The target, a PTS EIIA type-4 domain-containing protein from candidate division KSB1, poses a largely polar problem. Its site combines helices rich in acidic side chains, a small hydrophobic patch and a stretch of exposed backbone. A binder must replace the water around these groups with well-placed charges and hydrogen bonds.

Target sequence: MIGGIVVTHGPIASAAIEAAETILGETKNIHPVTTTNSSLKSVIQELEDIISRNNRDQGLIIMVSLKGGTCWNSAVSVARQHKNVEVVSGVNLPMIISFLTKRDVLPLGELAETIRNNGIRGIDRA

Starting nanobody: QVQLVESGGSLVQPGGSLRLSCAASGRTSSLYSVGWFRQAPGKEREFVAAIRWYSGRTNYADSAKGRFTLSRDNTKNTVYLQMNSLKPDDTAVYYCAASRSSGKVSSEDYYDYWGQGTQVTVSS

The predicted pose of the binder on its target:
Amino acid sequence: MIGGIVVTHGPIASAAIEAAETILGETKNIHPVTTTNSSLKSVIQELEDIISRNNRDQGLIIMVSLKGGTCWNSAVSVARQHKNVEVVSGVNLPMIISFLTKRDVLPLGELAETIRNNGIRGIDRA
Amino acid sequence: QVQLVESGGSLVQPGGSLRLSCAASGRTSSLYSVGWFRQAPGKEREFVAAIRWYSGRTNYADSAKGRFTLSRDNTKNTVYLQMNSLKPDDTAVYYCAASRSSGKVSSEDYYDYWGQGTQVTVSS
Repeated sequence: MIGGIVVTHGPIASAAIEAAETILGETKNIHPVTTTNSSLKSVIQELEDIISRNNRDQGLIIMVSLKGGTCWNSAVSVARQHKNVEVVSGVNLPMIISFLTKRDVLPLGELAETIRNNGIRGIDRA
Repeated sequence: QVQLVESGGSLVQPGGSLRLSCAASGRTSSLYSVGWFRQAPGKEREFVAAIRWYSGRTNYADSAKGRFTLSRDNTKNTVYLQMNSLKPDDTAVYYCAASRSSGKVSSEDYYDYWGQGTQVTVSS
């Protein structure tokens, strides 16, 4: 099972995962991480710890809120050290739902591209 | 690195009340759920209740519904299990457990971290 990490400021990661649970029911192996009151080093250490505790033979996707901030920089730094870790920015509820529904039927690279595209497709103007 | 320490277990009369505490320390920002389990002498450990770390949303085993209330103090990284209308069948060692991910809150395998337990005895 491909694992997930959602990295945001404040409680957004936990809230988004709970929202997905409301829609999909019980979920597994998706981890909230907050950067609130955390240094870059501290966030990197937390990501490394999650990766080390998960069997990464199928991989892991880190979904971050903002490109270019602490969430992004910590995730990219960690992903460079691990072969089977993907990073996607701009996390939203459509992206998380796409991840949870497709992670068992797509390989890691295709999954990362698919959830990126579905996150984008979930954004529109009336 | 999350450590959990239970406290508040004691001897109480049937019908009495007791509040258990689970103090979390270390990297508590990564927690998703905290649960309570109990193990009576000669029985398997069973699920009692769980709470979402940030939202405070709760789940209860049927044996706990209406009698037990789970809550969290946002400032103390502490989860409380208020137990009312206690019965001799509630006698057990109560364990606090925590998980960093989503999963089935009633399953022991879901939890990454466990406390040492606190004894609750309801004398009949």

All structures and mutation effects were inferred from computational predictions, not measured. Residues are numbered sequentially along each chain, without an antibody scheme.

In the starting model, the nanobody's CDR1 lay against target I17, P32 and the helix carrying E46. CDR2 met target S14, E18 and E21, while CDR3 followed the target from E26 to H31.

## Design 1: R100S, G103S, D112E, Y113F

Binder R100 formed a salt bridge with target D49 near target R53, which binder D112 and Y113 grazed. Binder G103 shared a backbone hydrogen bond with target T27. Together, the mutations were predicted to diminish binding sharply. No reliable pose emerged, and no single mutation could be blamed.

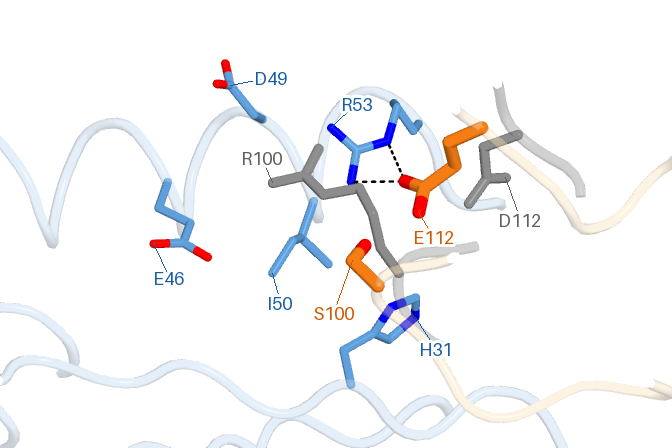
R100S and D112E near target D49 and R53, with old side chains gray, new ones orange and target residues blue. Here and below, any dashes link polar atoms that lie close in one sampled model; the text goes by what most predictions agree on, which may be fewer bonds.

## Design 2: R27L, S30K, S102Q, Y113D

Binder R27 and S30 rested on target Q45 and E46, binder S102 hydrogen-bonded along target T27 to I30, and binder Y113 brushed target R53. Predicted binding was greatly diminished, and the nanobody's placement became uncertain. Glutamine may have crowded the target loop, though its effect was not isolated.

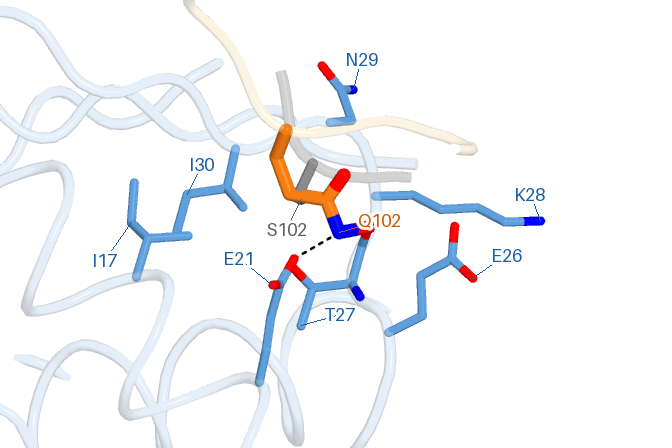
S102Q beside target T27, K28, N29 and I30.

## Design 3: S29Y, Y32V, S55N, R100F

Binder Y32 lay against target I17, E18, E21 and P32. Binder S55 hydrogen-bonded to target E18, R100 paired with target D49, and S29 skimmed target T34 and E46. This set was predicted to diminish binding severely. It gave no dependable complex, perhaps because several polar contacts were disturbed at once.

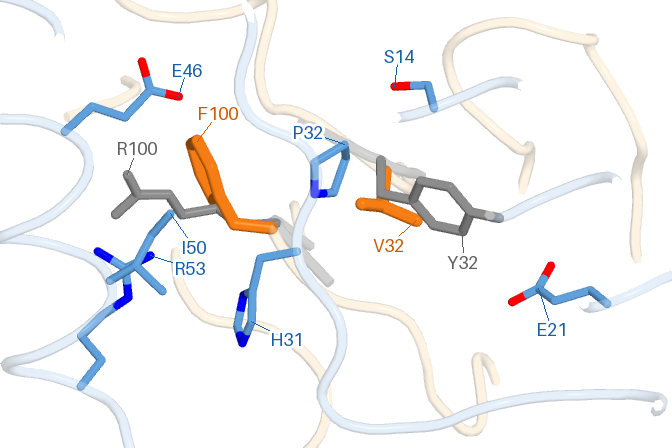
R100F and Y32V with target E21, H31, P32 and R53.

## Design 4: S30N, S102G

Binder S30 leaned on target E46, while S102 engaged target T27 to I30. Predicted binding was essentially unchanged, so the starting nanobody remained the best design so far. Binder N30 hydrogen-bonded to target E46 and the T34 backbone, and binder R27 gained a salt bridge with target E46. Binder G102 kept only the backbone bond to target I30, so gains and losses may have balanced.

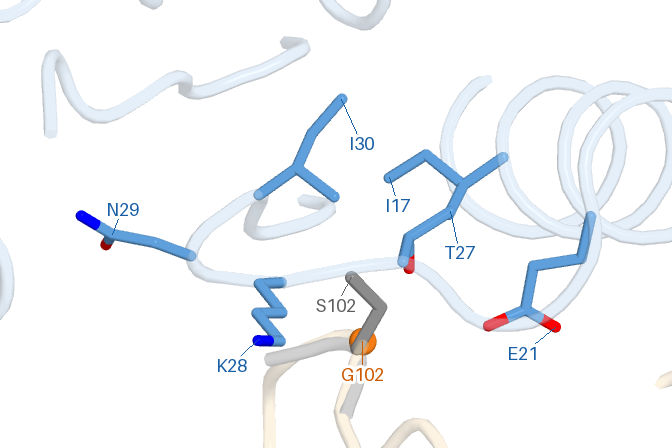
S102G beside target T27, N29 and I30.

## Design 5: R52S, S102K

Binder R52 rested on target E18 and paired with target E21, and S102 bonded along target T27 to I30. The pair was predicted to diminish binding greatly, leaving no credible pose. Removing a salt bridge, forcing lysine against the target backbone, or both could have been responsible.

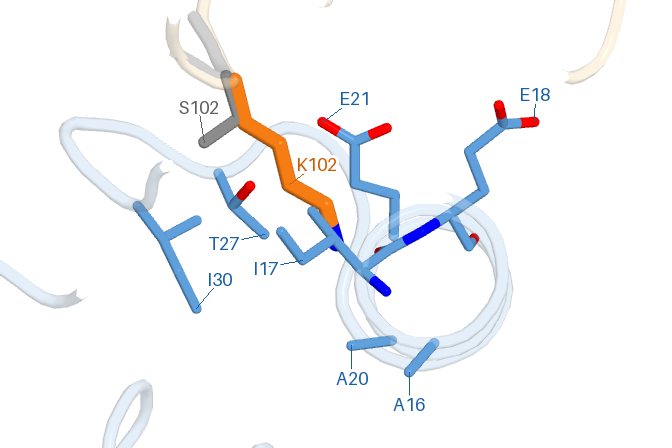
S102K laid onto the earlier design's pose, among target I17, E21, T27 and I30.

## Design 6: G103R

Binder G103 made a backbone hydrogen bond to target T27. This mutation alone was predicted to diminish binding steeply, and the complex could not be placed reliably. The loop probably needed glycine's small size or unusual backbone angles, however attractive a positive charge might seem on an acidic surface.

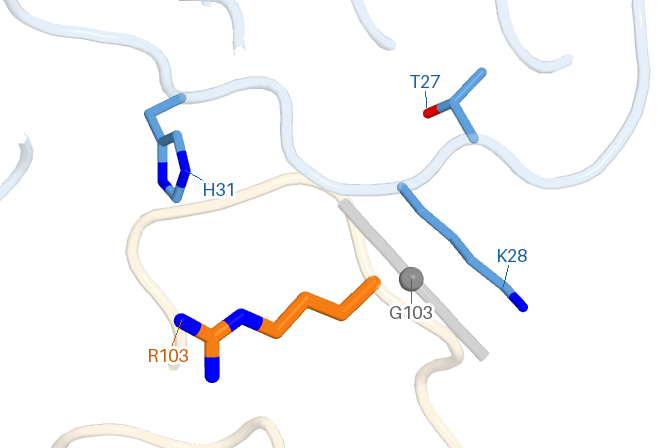
G103R with target T27, K28 and H31.

## Design 7: R27Q

Binder R27 lay against target Q45. Glutamine left predicted binding about level and was not kept. It only brushed target D49, while binder S30 gained a hydrogen bond to the target T34 backbone. Arginine's charge appeared dispensable at this stage.

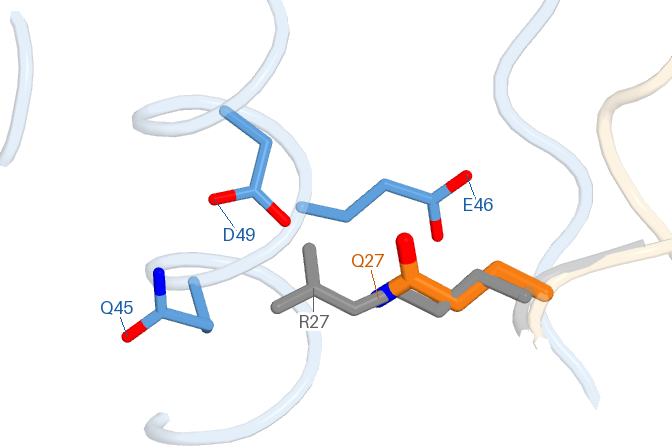
R27Q near target Q45, E46 and D49.

## Design 8: S29G, Y54V

Binder S29 lightly touched target T34 and E46, and Y54 sat against target S14. The pair was predicted to boost binding and became the best design so far. Binder V54 still met target S14, and G29 still grazed target T34. These similar contacts did not explain the gain.

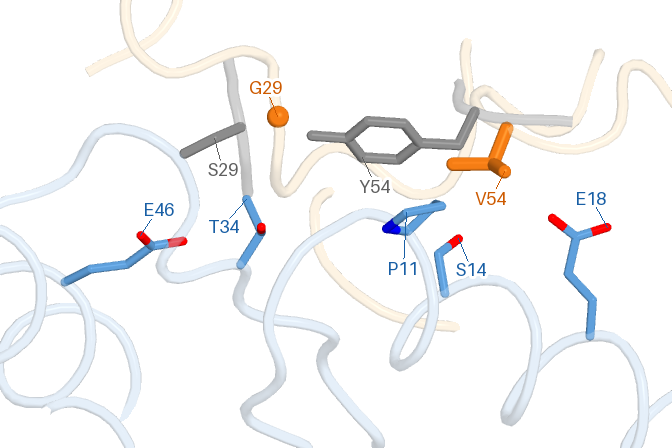
Y54V and S29G with target S14, T34 and E46.

## Design 9: S30N

In the updated model, binder S30 hydrogen-bonded to target E46 and the T34 backbone. Asparagine was predicted to boost binding and was carried forward. It kept both bonds and added packing against target V33 and E46, suggesting that the larger polar side chain filled the space better.

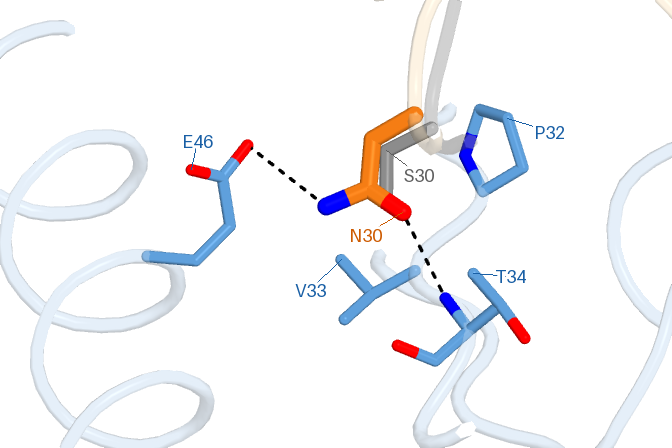
S30N beside target V33, T34 and E46.

## Design 10: G29T, S33A, R100K, S102G

Binder G29 grazed target T34, and binder S33 had no persistent contact. Binder R100 now paired with target E46, close to the like charge of target R53, while S102 bonded along target T27 to I30. The combination was predicted to boost binding, and all four mutations were kept.

Binder K100 retained the salt bridge without the close approach to target R53, plausibly easing repulsion. Binder G102 held the target I30 backbone, the G103 backbone made new bonds to target E21 and T27, and binder R57 paired with target E18. Binder N30 lost its bond to target E46, and Y32 its packing against target E18. No mutation could be credited alone.

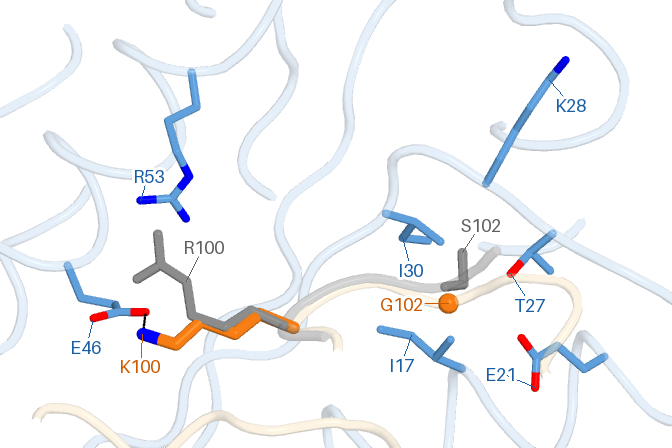
S102G and R100K with target I30, E46 and R53.

## Design 11: N30G, V54L, R57G, Y113T

Binder N30 contacted target V33, T34 and E46, while V54 met target S14, R57 paired with target E18, and Y113 skimmed target R53. Against design 10, predicted binding was heavily diminished. No trustworthy pose remained, possibly because the two glycines stripped contacts from both CDR1 and CDR2.

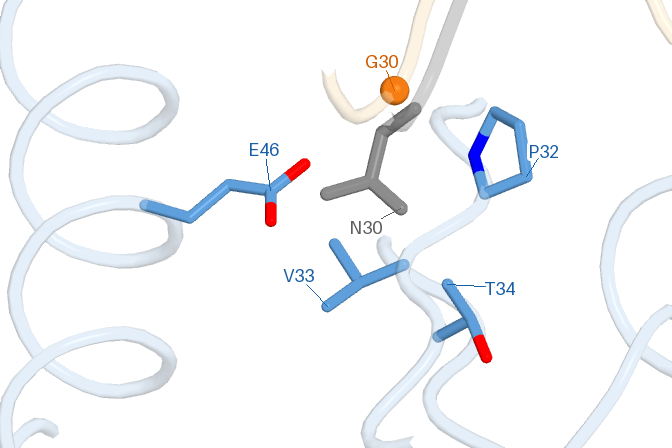
N30G beside target V33, T34 and E46.

## Design 12: T29N

Binder T29 made only glancing contact with target T34. Predicted binding held steady with asparagine, and threonine stayed. The new side chain brushed target T34 and S38, consistent with a peripheral position.

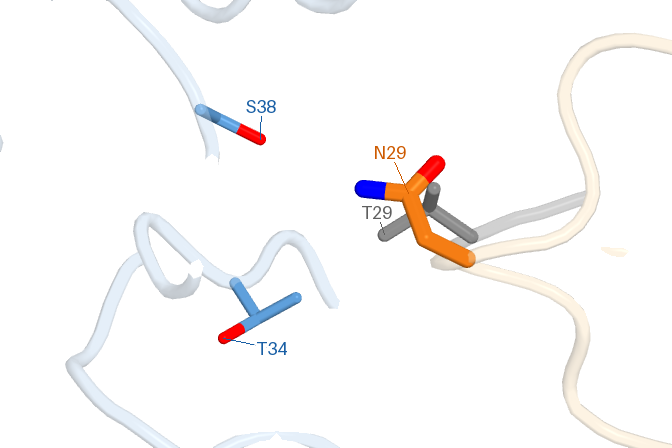
T29N near target T34 and S38.

## Design 13: Y32R

Binder Y32 covered target I17, E21 and P32, hydrogen-bonding to E21 and the E18 backbone. Arginine was predicted to diminish binding sharply. It still touched target I17 and P32, formed a salt bridge with target E21, and bonded to target T27 and I30. Other contacts shifted, with some gained but those from binder Q1 and R27 to target D49, and R57 to target E18, lost. The aromatic ring may have set the register of the whole interface.

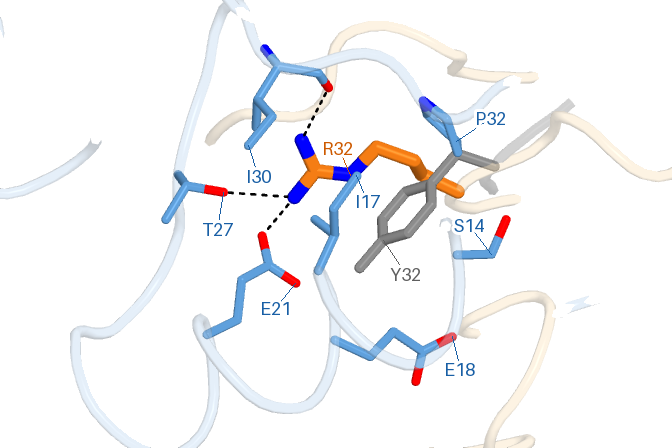
Y32R among target I17, E21, T27 and P32.

## Design 14: R52K, G103A

Binder R52 lay on target E18 and paired with target E21, while the G103 backbone bonded to target E21 and T27. These mutations were predicted to diminish binding greatly. Binder K52 kept the salt bridge but lost the packing, and A103 made only faint contact with glycine's former partners. Together with design 6, this suggested a need for glycine, although lysine may have shared the blame.

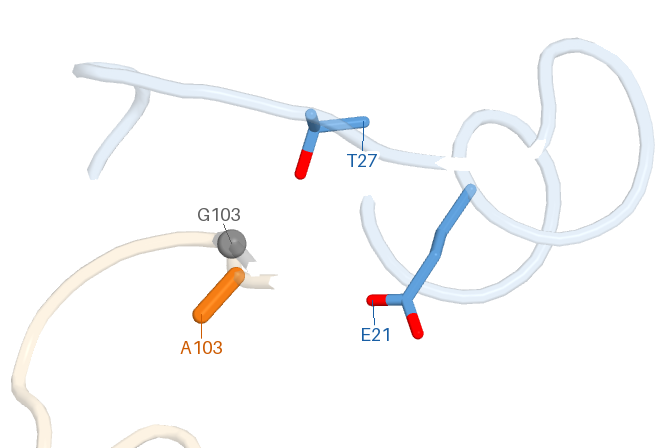
G103A beside target E21 and T27.

## Design 15: G102Y

Binder G102 shared a backbone hydrogen bond with target I30. With tyrosine, predicted binding was drastically diminished and no convincing pose formed. There was probably too little room, which would also fit the earlier designs carrying glutamine or lysine here.

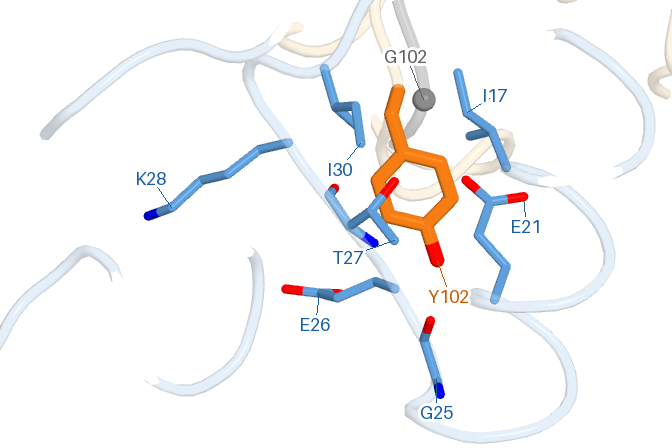
G102Y laid onto the earlier design's pose, among target I17, E21, T27 and I30.

## Design 16: R27W

Binder R27 formed a salt bridge with target D49 in the best design so far. Tryptophan was predicted to diminish binding by a wide margin. It lay against target S42 and E46 and hydrogen-bonded to the latter. Since glutamine had been tolerated before the salt bridge formed, the cost may have come from bulk, from losing that newer pairing, or both.

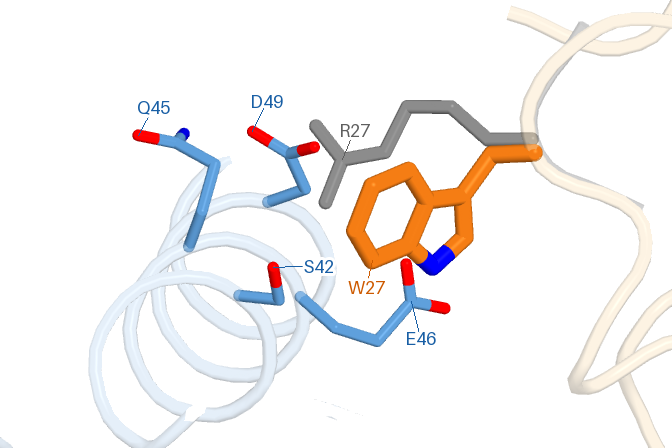
R27W with target S42, E46 and D49.

## What the target wants

Design 10 was the best overall and was predicted to boost binding greatly over the start. It carried S29T, S30N, S33A, Y54V, R100K and S102G.

Final sequence: QVQLVESGGSLVQPGGSLRLSCAASGRTTNLYAVGWFRQAPGKEREFVAAIRWVSGRTNYADSAKGRFTLSRDNTKNTVYLQMNSLKPDDTAVYYCAASKSGGKVSSEDYYDYWGQGTQVTVSS

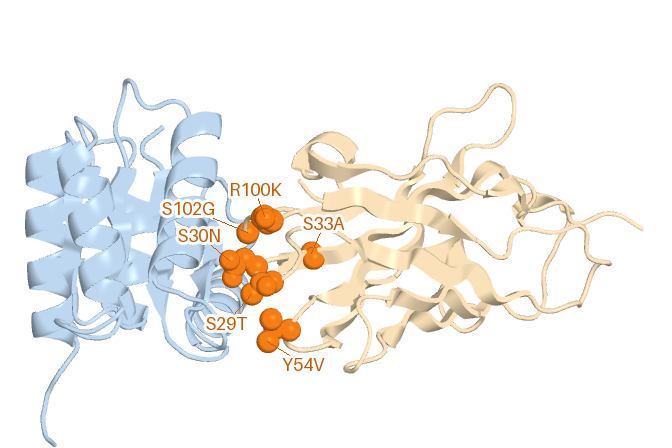
The final complex, with the target pale blue, the binder pale orange and side chains that differ from the start as orange spheres.

The predictions favored a compact CDR3 running along the target backbone from T27 to I30, with glycine or serine at binder position 102 and glycine at 103. In CDR1, they favored tyrosine at 32 over target I17 and P32, and asparagine at 30 against target V33, T34 and E46. Binder position 29 accepted several small residues.

Around this center, the favored design matched acidic groups with positive ones: binder R52 with target E21, R57 with target E18, K100 with target E46, and R27 with target D49. Valine at binder 54 sufficed against target S14. Support for positions 52, 54, 57 and 100 came only from combined mutations.

The predictions argued against bulk at binder 102 or 103, tryptophan at 27, and trading the ring at 32 for a charge. Even on this acidic site, an added salt bridge did not appear to make up for a poorer fit.